# Nanobody variants against an alphaproteobacterial response regulatory domain-containing protein

The target, a response regulatory domain-containing protein from Alphaproteobacteria: MPKTIMLVEDELLVAFDVQDIIEAQGFSVDGPYISVKDAVAAVTAQLPSCAVLDVRLQDGEVFPAADLLEKAGVPIIFHSGHADASDLKRRYSKAAVCEKPCSPAALRDTILELLAE

The starting nanobody (both chains numbered sequentially): AVQLQASGGGFVQPGGSLRLSCAASGFSVSDASMGWFRQAPGKEREFVSYITYINGRTYYEDSVKGRFTISRDNSKNTVYLQMNSLRAEDTATYYCAARALGYSSSGDYYQLYWGQGTQVTVSS

Folding the sequences together gives this model.
Amino acid sequence: MPKTIMLVEDELLVAFDVQDIIEAQGFSVDGPYISVKDAVAAVTAQLPSCAVLDVRLQDGEVFPAADLLEKAGVPIIFHSGHADASDLKRRYSKAAVCEKPCSPAALRDTILELLAE
Amino acid sequence: AVQLQASGGGFVQPGGSLRLSCAASGFSVSDASMGWFRQAPGKEREFVSYITYINGRTYYEDSVKGRFTISRDNSKNTVYLQMNSLRAEDTATYYCAARALGYSSSGDYYQLYWGQGTQVTVSS
């Protein structure tokens, strides 16, 4: 069974593009989830091999889901703007940050690096 | 500079067909995800269709599934929207858009580059 990458992203076209990148590497996508509430439910139901998270969603910031993933030892990639990066690194020291705009190659390489650990 | 030129609109009877073209310059359509949006008078611009860069995966708004087809012709640097079984509610200005992923510093993946619109009018 292919490894599953969780995707949390509420911008429709961004979600389509990121899903395309993930699937091109042979991974399955869990999502996209467009709300914090749905993301938390998904993590609670089943853990992914890795998670790609946008920080800001319509119903708040993704941190409740990110906290669950970090506690479970799931690698996190934050797909976020530069202004968020320092705060994210302080809060999630082991997480990767793929600063928007994140190229397909950068996202691919980050996923592969995290899964190899 | 990125430029998008949408064309192919017109007047058509319900049940008819049109093909919209979006010719690109300043980037290759093979390096970009491309899409179509539409805006009827008094309404917000809405998503119609999208084709992704890497796998060429296609997406459609529910009301157009099975009637509209997005495609890409790299040799003409153009994206098409084939619109079949047209309905009165498809009447709108149609805009093409591009997200040139990993392109020049002007290629912002969170902002679409927009072309000028082409009018589609479906009436008997």

All structures and binding outcomes here came from calculation, not experiment.

## Step 1: Ser50, Pro55 and Ala110

Serine in place of the nanobody's Tyr50, proline in place of Asn55 and alanine in place of Tyr110 gave a poorer predicted binder than the start.

Tyr50 had lain against the target's Leu13 and Phe16 and hydrogen-bonded to its Asp17, whereas serine hardly reached that surface. Proline, which has no backbone NH, lost Asn55's hydrogen bonds to target Asp20, and Ala110 made no lasting contact. The nanobody also shifted, so no single loss could be blamed.

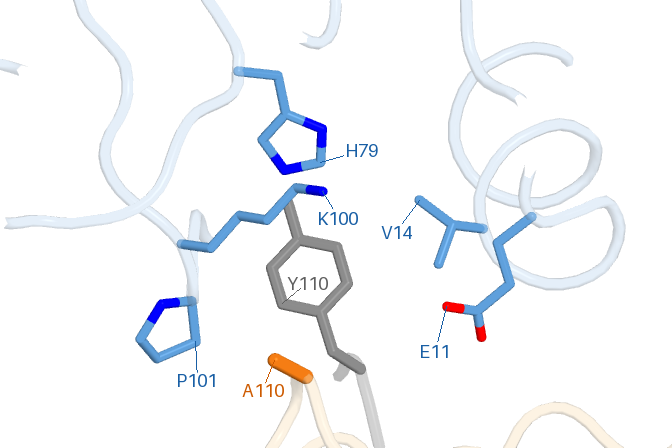
Alanine (orange) in place of Tyr110 (gray), with target residues including Val14, His79 and Lys100 in blue. Only one of the repeated predictions is pictured each time, with dashes for its possible hydrogen bonds; the description keeps to bonds found in a majority of the models.

## Step 2: Tyr33, Lys57 and His110

Predicted affinity decreased with tyrosine in place of Ser33, lysine in place of Arg57 and histidine in place of Tyr110.

Lysine preserved the salt bridge to target Glu23. Tyr33 pressed against target Asp17 without serine's hydrogen bond, and His110 kept target Val14 but lost His79 and Lys100. Covering a carboxylate while removing one of its partners may have been costly.

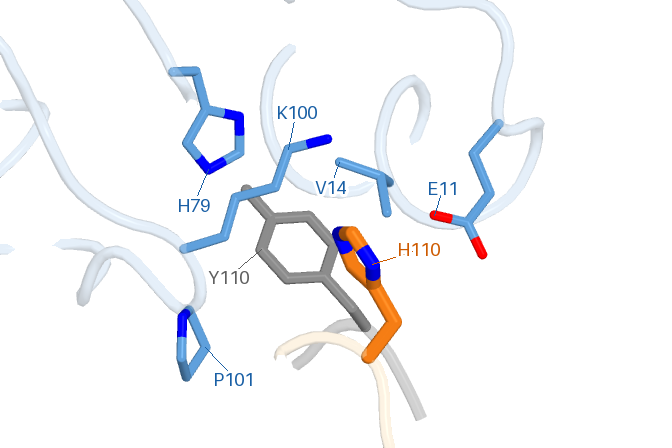
Histidine in place of Tyr110, with target Val14, His79 and Lys100.

## Step 3: Arg54 and His55

The calculation disfavored arginine in place of Ile54 combined with histidine in place of Asn55.

Ile54, in CDR2, had covered the target's nonpolar Ile21 and Ala24 while its backbone bonded to Asp20. Arginine gave up these contacts and brought a positive charge near target Arg108. Since histidine retained much of Asn55's bonding, arginine seemed the likelier cause.

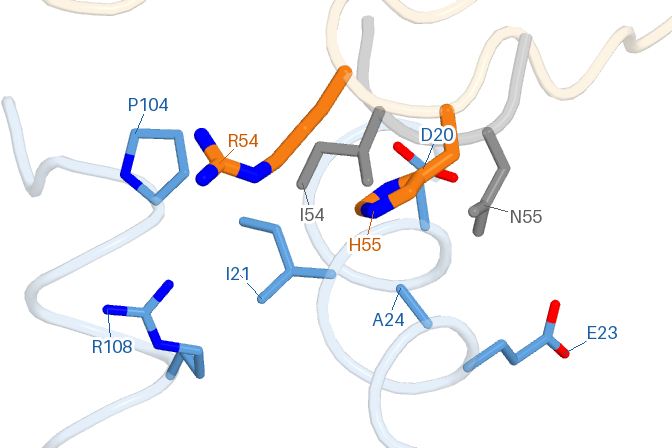
Arginine in place of Ile54 and histidine in place of Asn55, with target Asp20, Ile21, Ala24 and Arg108.

## Step 4: Glu99 and Val101

Glutamate in place of Arg99 and valine in place of Leu101, both in CDR3, made a design inferior by the score.

The salt bridge from Arg99 to target Asp17 gave way to neighboring negative charges, which probably repelled each other. Valine touched target Pro101 instead of leucine's partners, Asp17 and Pro104.

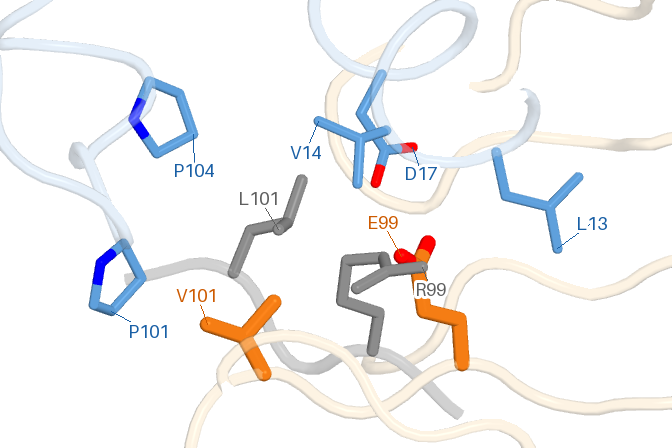
Glutamate in place of Arg99 and valine in place of Leu101, with target Asp17, Pro101 and Pro104.

## Step 5: Tyr55, Glu59 and Lys99

With tyrosine in place of Asn55, glutamate in place of Tyr59 and lysine in place of Arg99, predicted affinity decreased sharply.

The original residues had engaged the target's Asp20, Phe16 and Asp17, respectively. The variant could not be placed reliably, leaving its contacts unknown. Disturbing so much of the contact with one helix may have been too much.

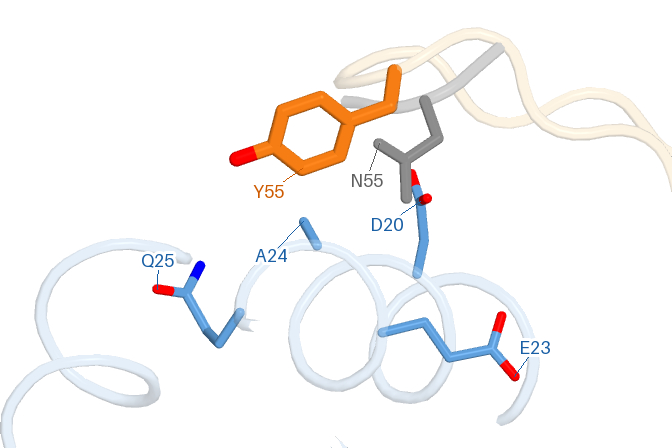
Tyrosine in place of Asn55, with target Asp20, Glu23 and Ala24.

## Step 6: Asn110

Asparagine in place of Tyr110 left predicted affinity about the same, and the start remained the running best.

Asparagine only grazed target Val14 and Lys100 and lost the hydrogen bond to His79. Tyrosine's contacts therefore appeared dispensable, which cast suspicion on the other mutations in steps 1 and 2.

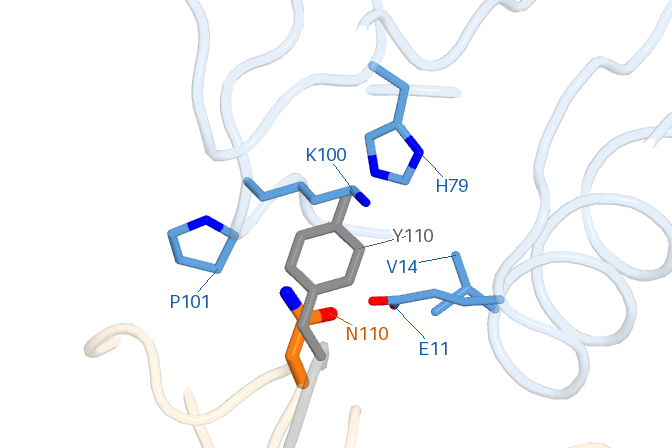
Asparagine in place of Tyr110, with target Val14, His79 and Lys100.

## Step 7: Tyr33 and Met59

Tyrosine in place of Ser33 with methionine in place of Tyr59 was strongly disfavored by the calculation.

Ser33 had offered target Asp17 a hydroxyl, and Tyr59 had rested against target Phe16. Crowding at the first site and loss of a ring at the second were plausible causes, but no trustworthy complex emerged to show either.

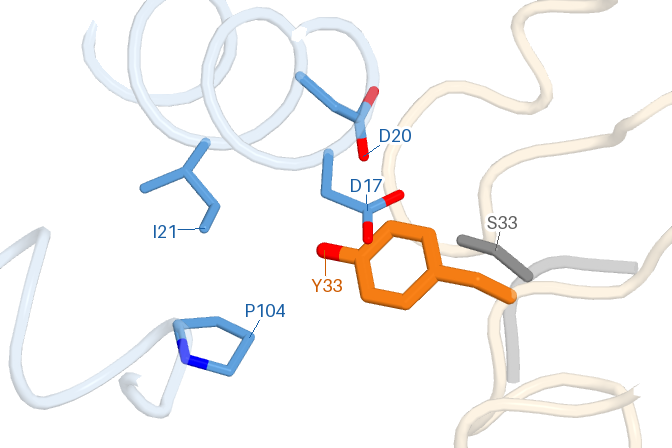
Tyrosine in place of Ser33, with target Asp17, Asp20 and Ile21.

## Step 8: Leu50, Lys55 and Lys59

A much poorer predicted binder resulted from leucine in place of Tyr50 and lysines in place of Asn55 and Tyr59.

The mutations removed both tyrosines from target Phe16, along with side chains that had hydrogen-bonded to its Asp17 and Asp20. The new arrangement was too uncertain to interpret, but adding positive charge against an acidic helix evidently did not compensate.

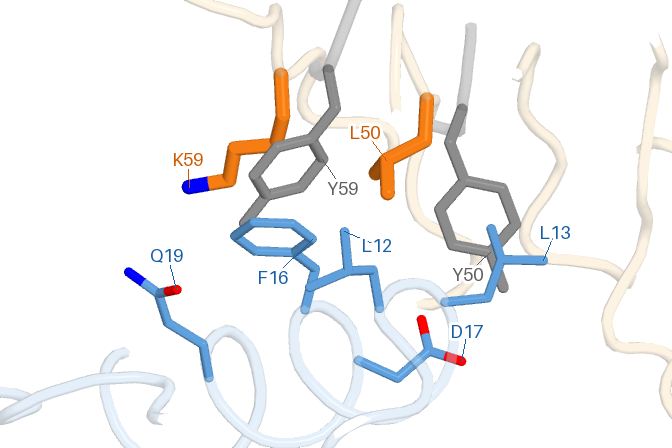
Leucine in place of Tyr50 and lysine in place of Tyr59, with target Leu13, Phe16 and Asp17.

## Step 9: Thr55

Threonine in place of Asn55 increased predicted affinity, and this variant became the running best.

Like asparagine, threonine hydrogen-bonded to target Asp20 through both backbone and side chain, and lay against Ala24. It lost the bond to Asp20's own backbone and gained no partner, so its contacts did not explain the improvement.

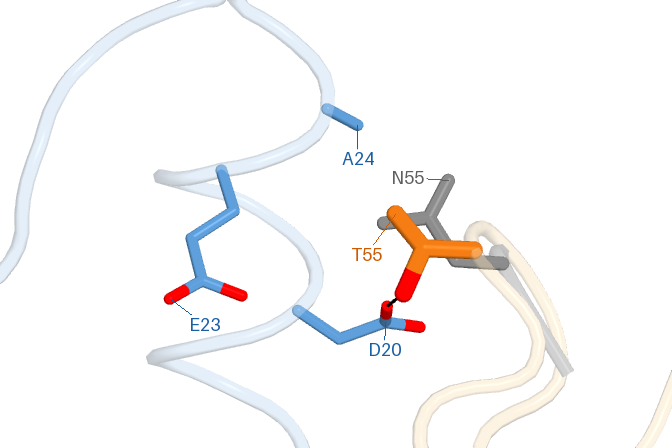
Threonine in place of Asn55, with target Asp20, Glu23 and Ala24.

## Step 10: Asn54 and Leu59

Asparagine in place of Ile54 plus leucine in place of Tyr59 was inferior by the score to the Thr55 design.

Asn54 still touched target Ile21 but lost Asp20 and Ala24. Leucine stayed on target Phe16, yet the nanobody moved, and its framework Phe47 came away from the target's Leu12 and Phe16. A small polar residue may have suited the patch under position 54 poorly.

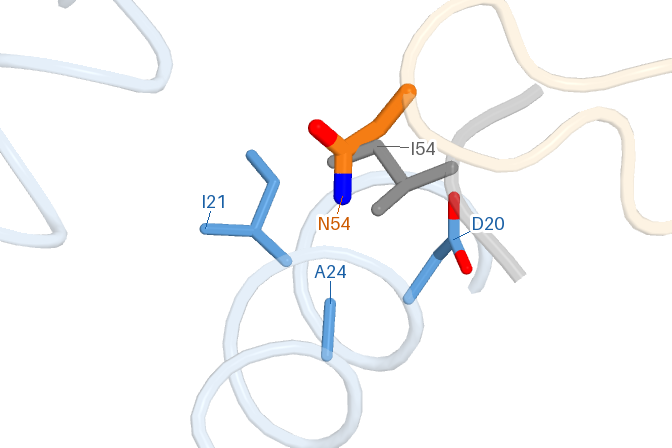
Asparagine in place of Ile54, with target Asp20, Ile21 and Ala24.

## Step 11: Tyr54 and Asn55

Tyrosine in place of Ile54, with asparagine back in place of Thr55, scored about level with the running best and was not kept.

Tyrosine lost the backbone bond to target Asp20 but covered isoleucine's patch, reached target Pro104 and hydrogen-bonded to Gln25. Asn55 lacked threonine's side-chain bond to Asp20. Position 54 apparently had room for a large uncharged ring, which may have offset the reversion.

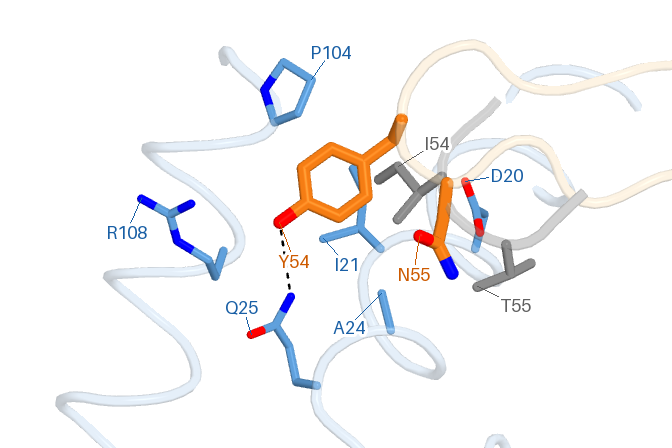
Tyrosine in place of Ile54 and asparagine in place of Thr55, with target Asp20, Ile21, Gln25 and Pro104.

## Step 12: Ile102 and Leu110

The calculation favored isoleucine in place of Gly102 together with leucine in place of Tyr110, and both joined Thr55 in the running best.

In the Thr55 design, Tyr110 had rested on target Pro104 rather than its starting partners. Leucine kept that contact and also reached target Asp17, while the nanobody's Asp108 gained a hydrogen bond to target Ser103. Ile102 had no persistent contact, though replacing glycine could have stiffened CDR3. Either mutation might have been responsible.

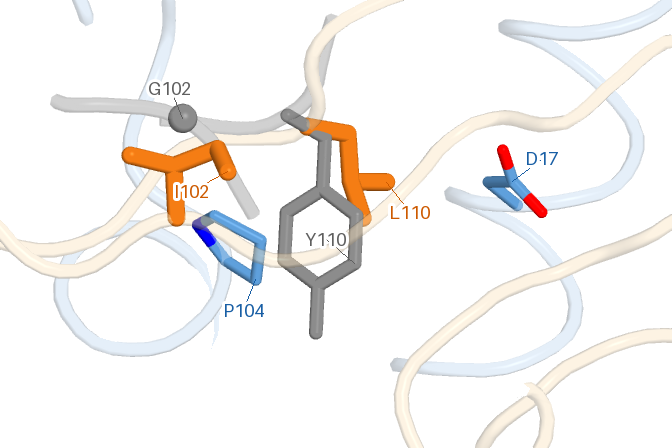
Isoleucine in place of Gly102 and leucine in place of Tyr110, with target Asp17 and Pro104.

## Step 13: Thr33, Tyr57 and Phe59

Predicted affinity decreased steeply with threonine in place of Ser33, tyrosine in place of Arg57 and phenylalanine in place of Tyr59.

No dependable complex was modelled. Tyrosine could not have reproduced Arg57's salt bridge to target Glu23, but the conservative changes beside target Asp17 and Phe16 may also have mattered.

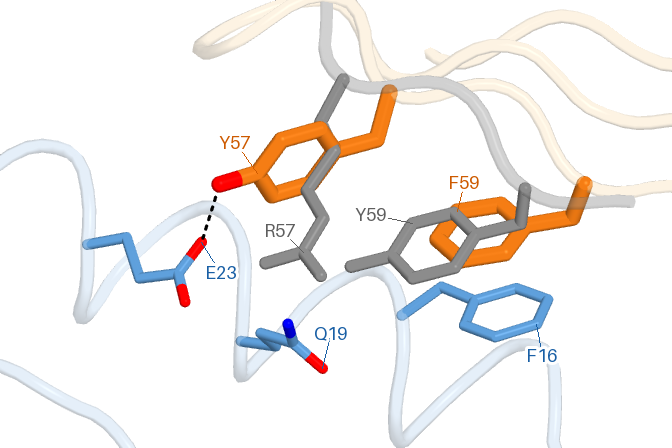
Tyrosine in place of Arg57 and phenylalanine in place of Tyr59, with target Phe16, Gln19 and Glu23.

## Step 14: Ser52 and Val99

Serine in place of Thr52 and valine in place of Arg99 produced a far poorer predicted binder.

Thr52 had contacted target Phe16 and Asp20, while Arg99 had stretched across the target's Leu13 and Val14 to pair with Asp17. The variant's placement was uncertain, but valine had neither the reach nor the charge for that role, a likely source of the drop.

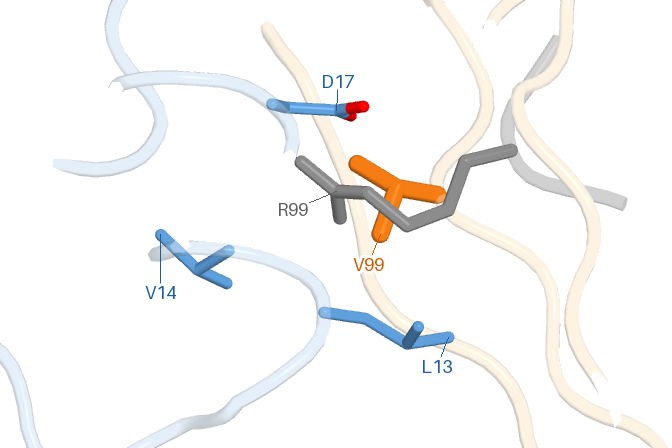
Valine in place of Arg99, with target Leu13, Val14 and Asp17.

## Step 15: His54 and Gly110

Histidine in place of Ile54 with glycine in place of Leu110 was far inferior by the score.

Histidine remained against target Asp20 and Ile21 but lost Ala24 and the backbone hydrogen bond. Glycine abandoned leucine's contacts with target Asp17 and Pro104. Because asparagine had been tolerated at 110 earlier, added loop flexibility may have mattered alongside the lost packing.

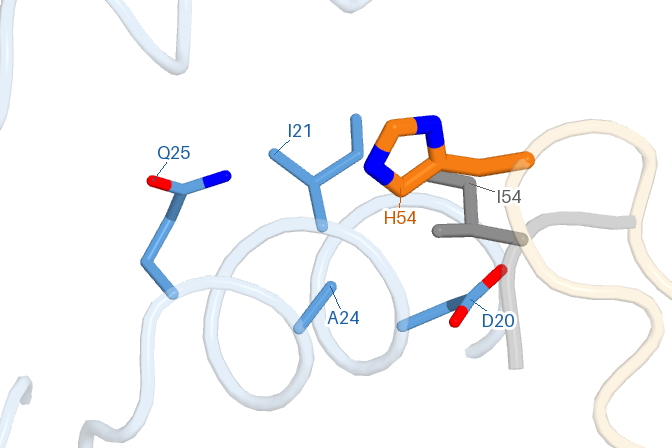
Histidine in place of Ile54, with target Asp20, Ile21 and Ala24.

## Step 16: Asp53, Glu99 and Glu101

Aspartate in place of Tyr53 and glutamates in place of Arg99 and Leu101 were heavily disfavored by the calculation.

Asp53 kept the backbone bond to target Asp20, but Glu99 again faced target Asp17, and Glu101 found no stable partner. The nanobody shifted, and its Leu110 lost its contacts. Repulsion from the acidic helix was the simplest reading.

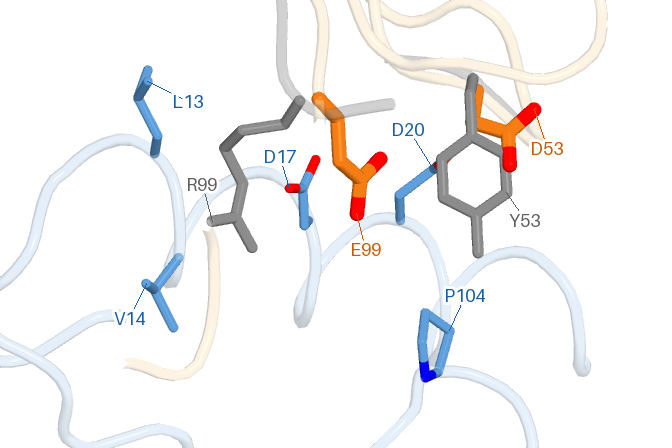
Aspartate in place of Tyr53 and glutamate in place of Arg99, with target Asp17 and Asp20.

## Step 17: Val52, Arg53 and Glu111

Valine in place of Thr52, arginine in place of Tyr53 and glutamate in place of Gln111 gave a better predicted binder, the new running best.

Valine, similar in shape to threonine, still fitted against target Phe16 and Asp20, though without the hydrogen bond. Arg53 retained the backbone bond to Asp20, and neither residue at 111 engaged the target steadily. Longer-range attraction between Arg53 and the acidic helix was possible, but the contacts gave no clear explanation.

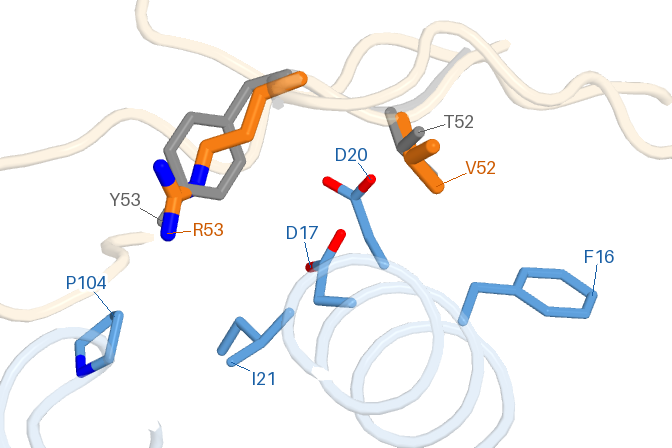
Valine in place of Thr52 and arginine in place of Tyr53, with target Phe16, Asp17 and Asp20.

## Step 18: Ala52, Leu57 and Pro59

Alanine in place of Val52, leucine in place of Arg57 and proline in place of Tyr59 decreased predicted affinity.

Alanine no longer reached target Phe16, and leucine merely brushed target Gln19 and Glu23, forfeiting the salt bridge. Proline still touched Phe16, although it may have strained the nanobody's strand.

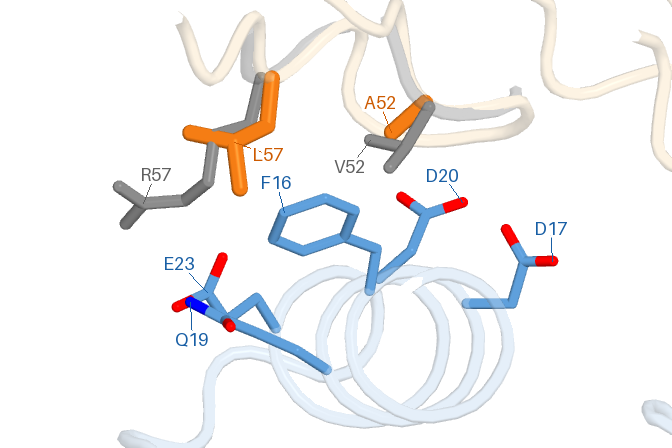
Alanine in place of Val52 and leucine in place of Arg57, with target Phe16, Asp20 and Glu23.

## The overall best design and what this target wants

The step 17 design, carrying Val52, Arg53, Thr55, Ile102, Leu110 and Glu111, was the overall best and a far better predicted binder than the start.

Its sequence: AVQLQASGGGFVQPGGSLRLSCAASGFSVSDASMGWFRQAPGKEREFVSYIVRITGRTYYEDSVKGRFTISRDNSKNTVYLQMNSLRAEDTATYYCAARALIYSSSGDYLELYWGQGTQVTVSS

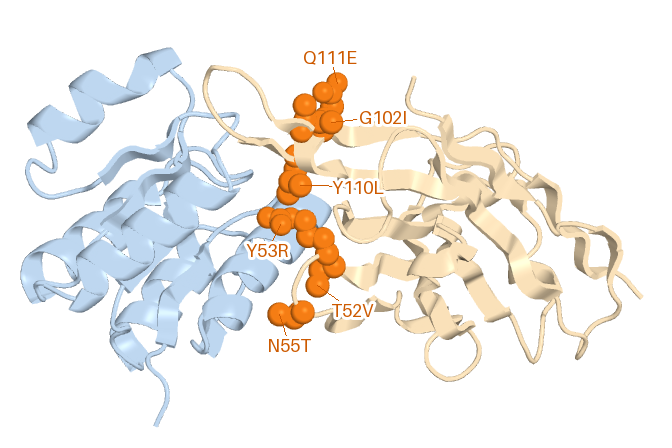
The whole final complex, with the target pale blue, the nanobody pale orange and the side chains that differ from the start as orange spheres.

The predictions favored a binder that matched both the nonpolar and the acidic parts of one target helix. The nanobody's aromatic Phe37, Phe47, Tyr50 and Tyr59, with the compact Val52, covered target Leu12, Leu13 and Phe16. Target Asp17 took hydroxyls from the nanobody's Ser33 and Tyr50 and a positive charge from Arg99. Target Asp20 took hydrogen bonds from the backbone of CDR2 positions 53 to 55 and from the side chain of Thr55, the only mutation to improve the prediction on its own.

Farther along, the favored designs paired the nanobody's Arg57 with target Glu23 and kept a sizable hydrophobic residue at 54 over target Ile21 and Ala24. In CDR3, Asp108, Tyr109 and Leu110 met the target stretch from Pro101 to Ala105, and position 110 did not need a ring.

The predictions argued against an acid at 99, arginine at 54, and removing the charge at 57. Every variant that replaced the nanobody's Ser33, Tyr50, Tyr59 or Arg99 was also disfavored. All of those changes came with other mutations, so these cautions rested on patterns rather than isolated tests.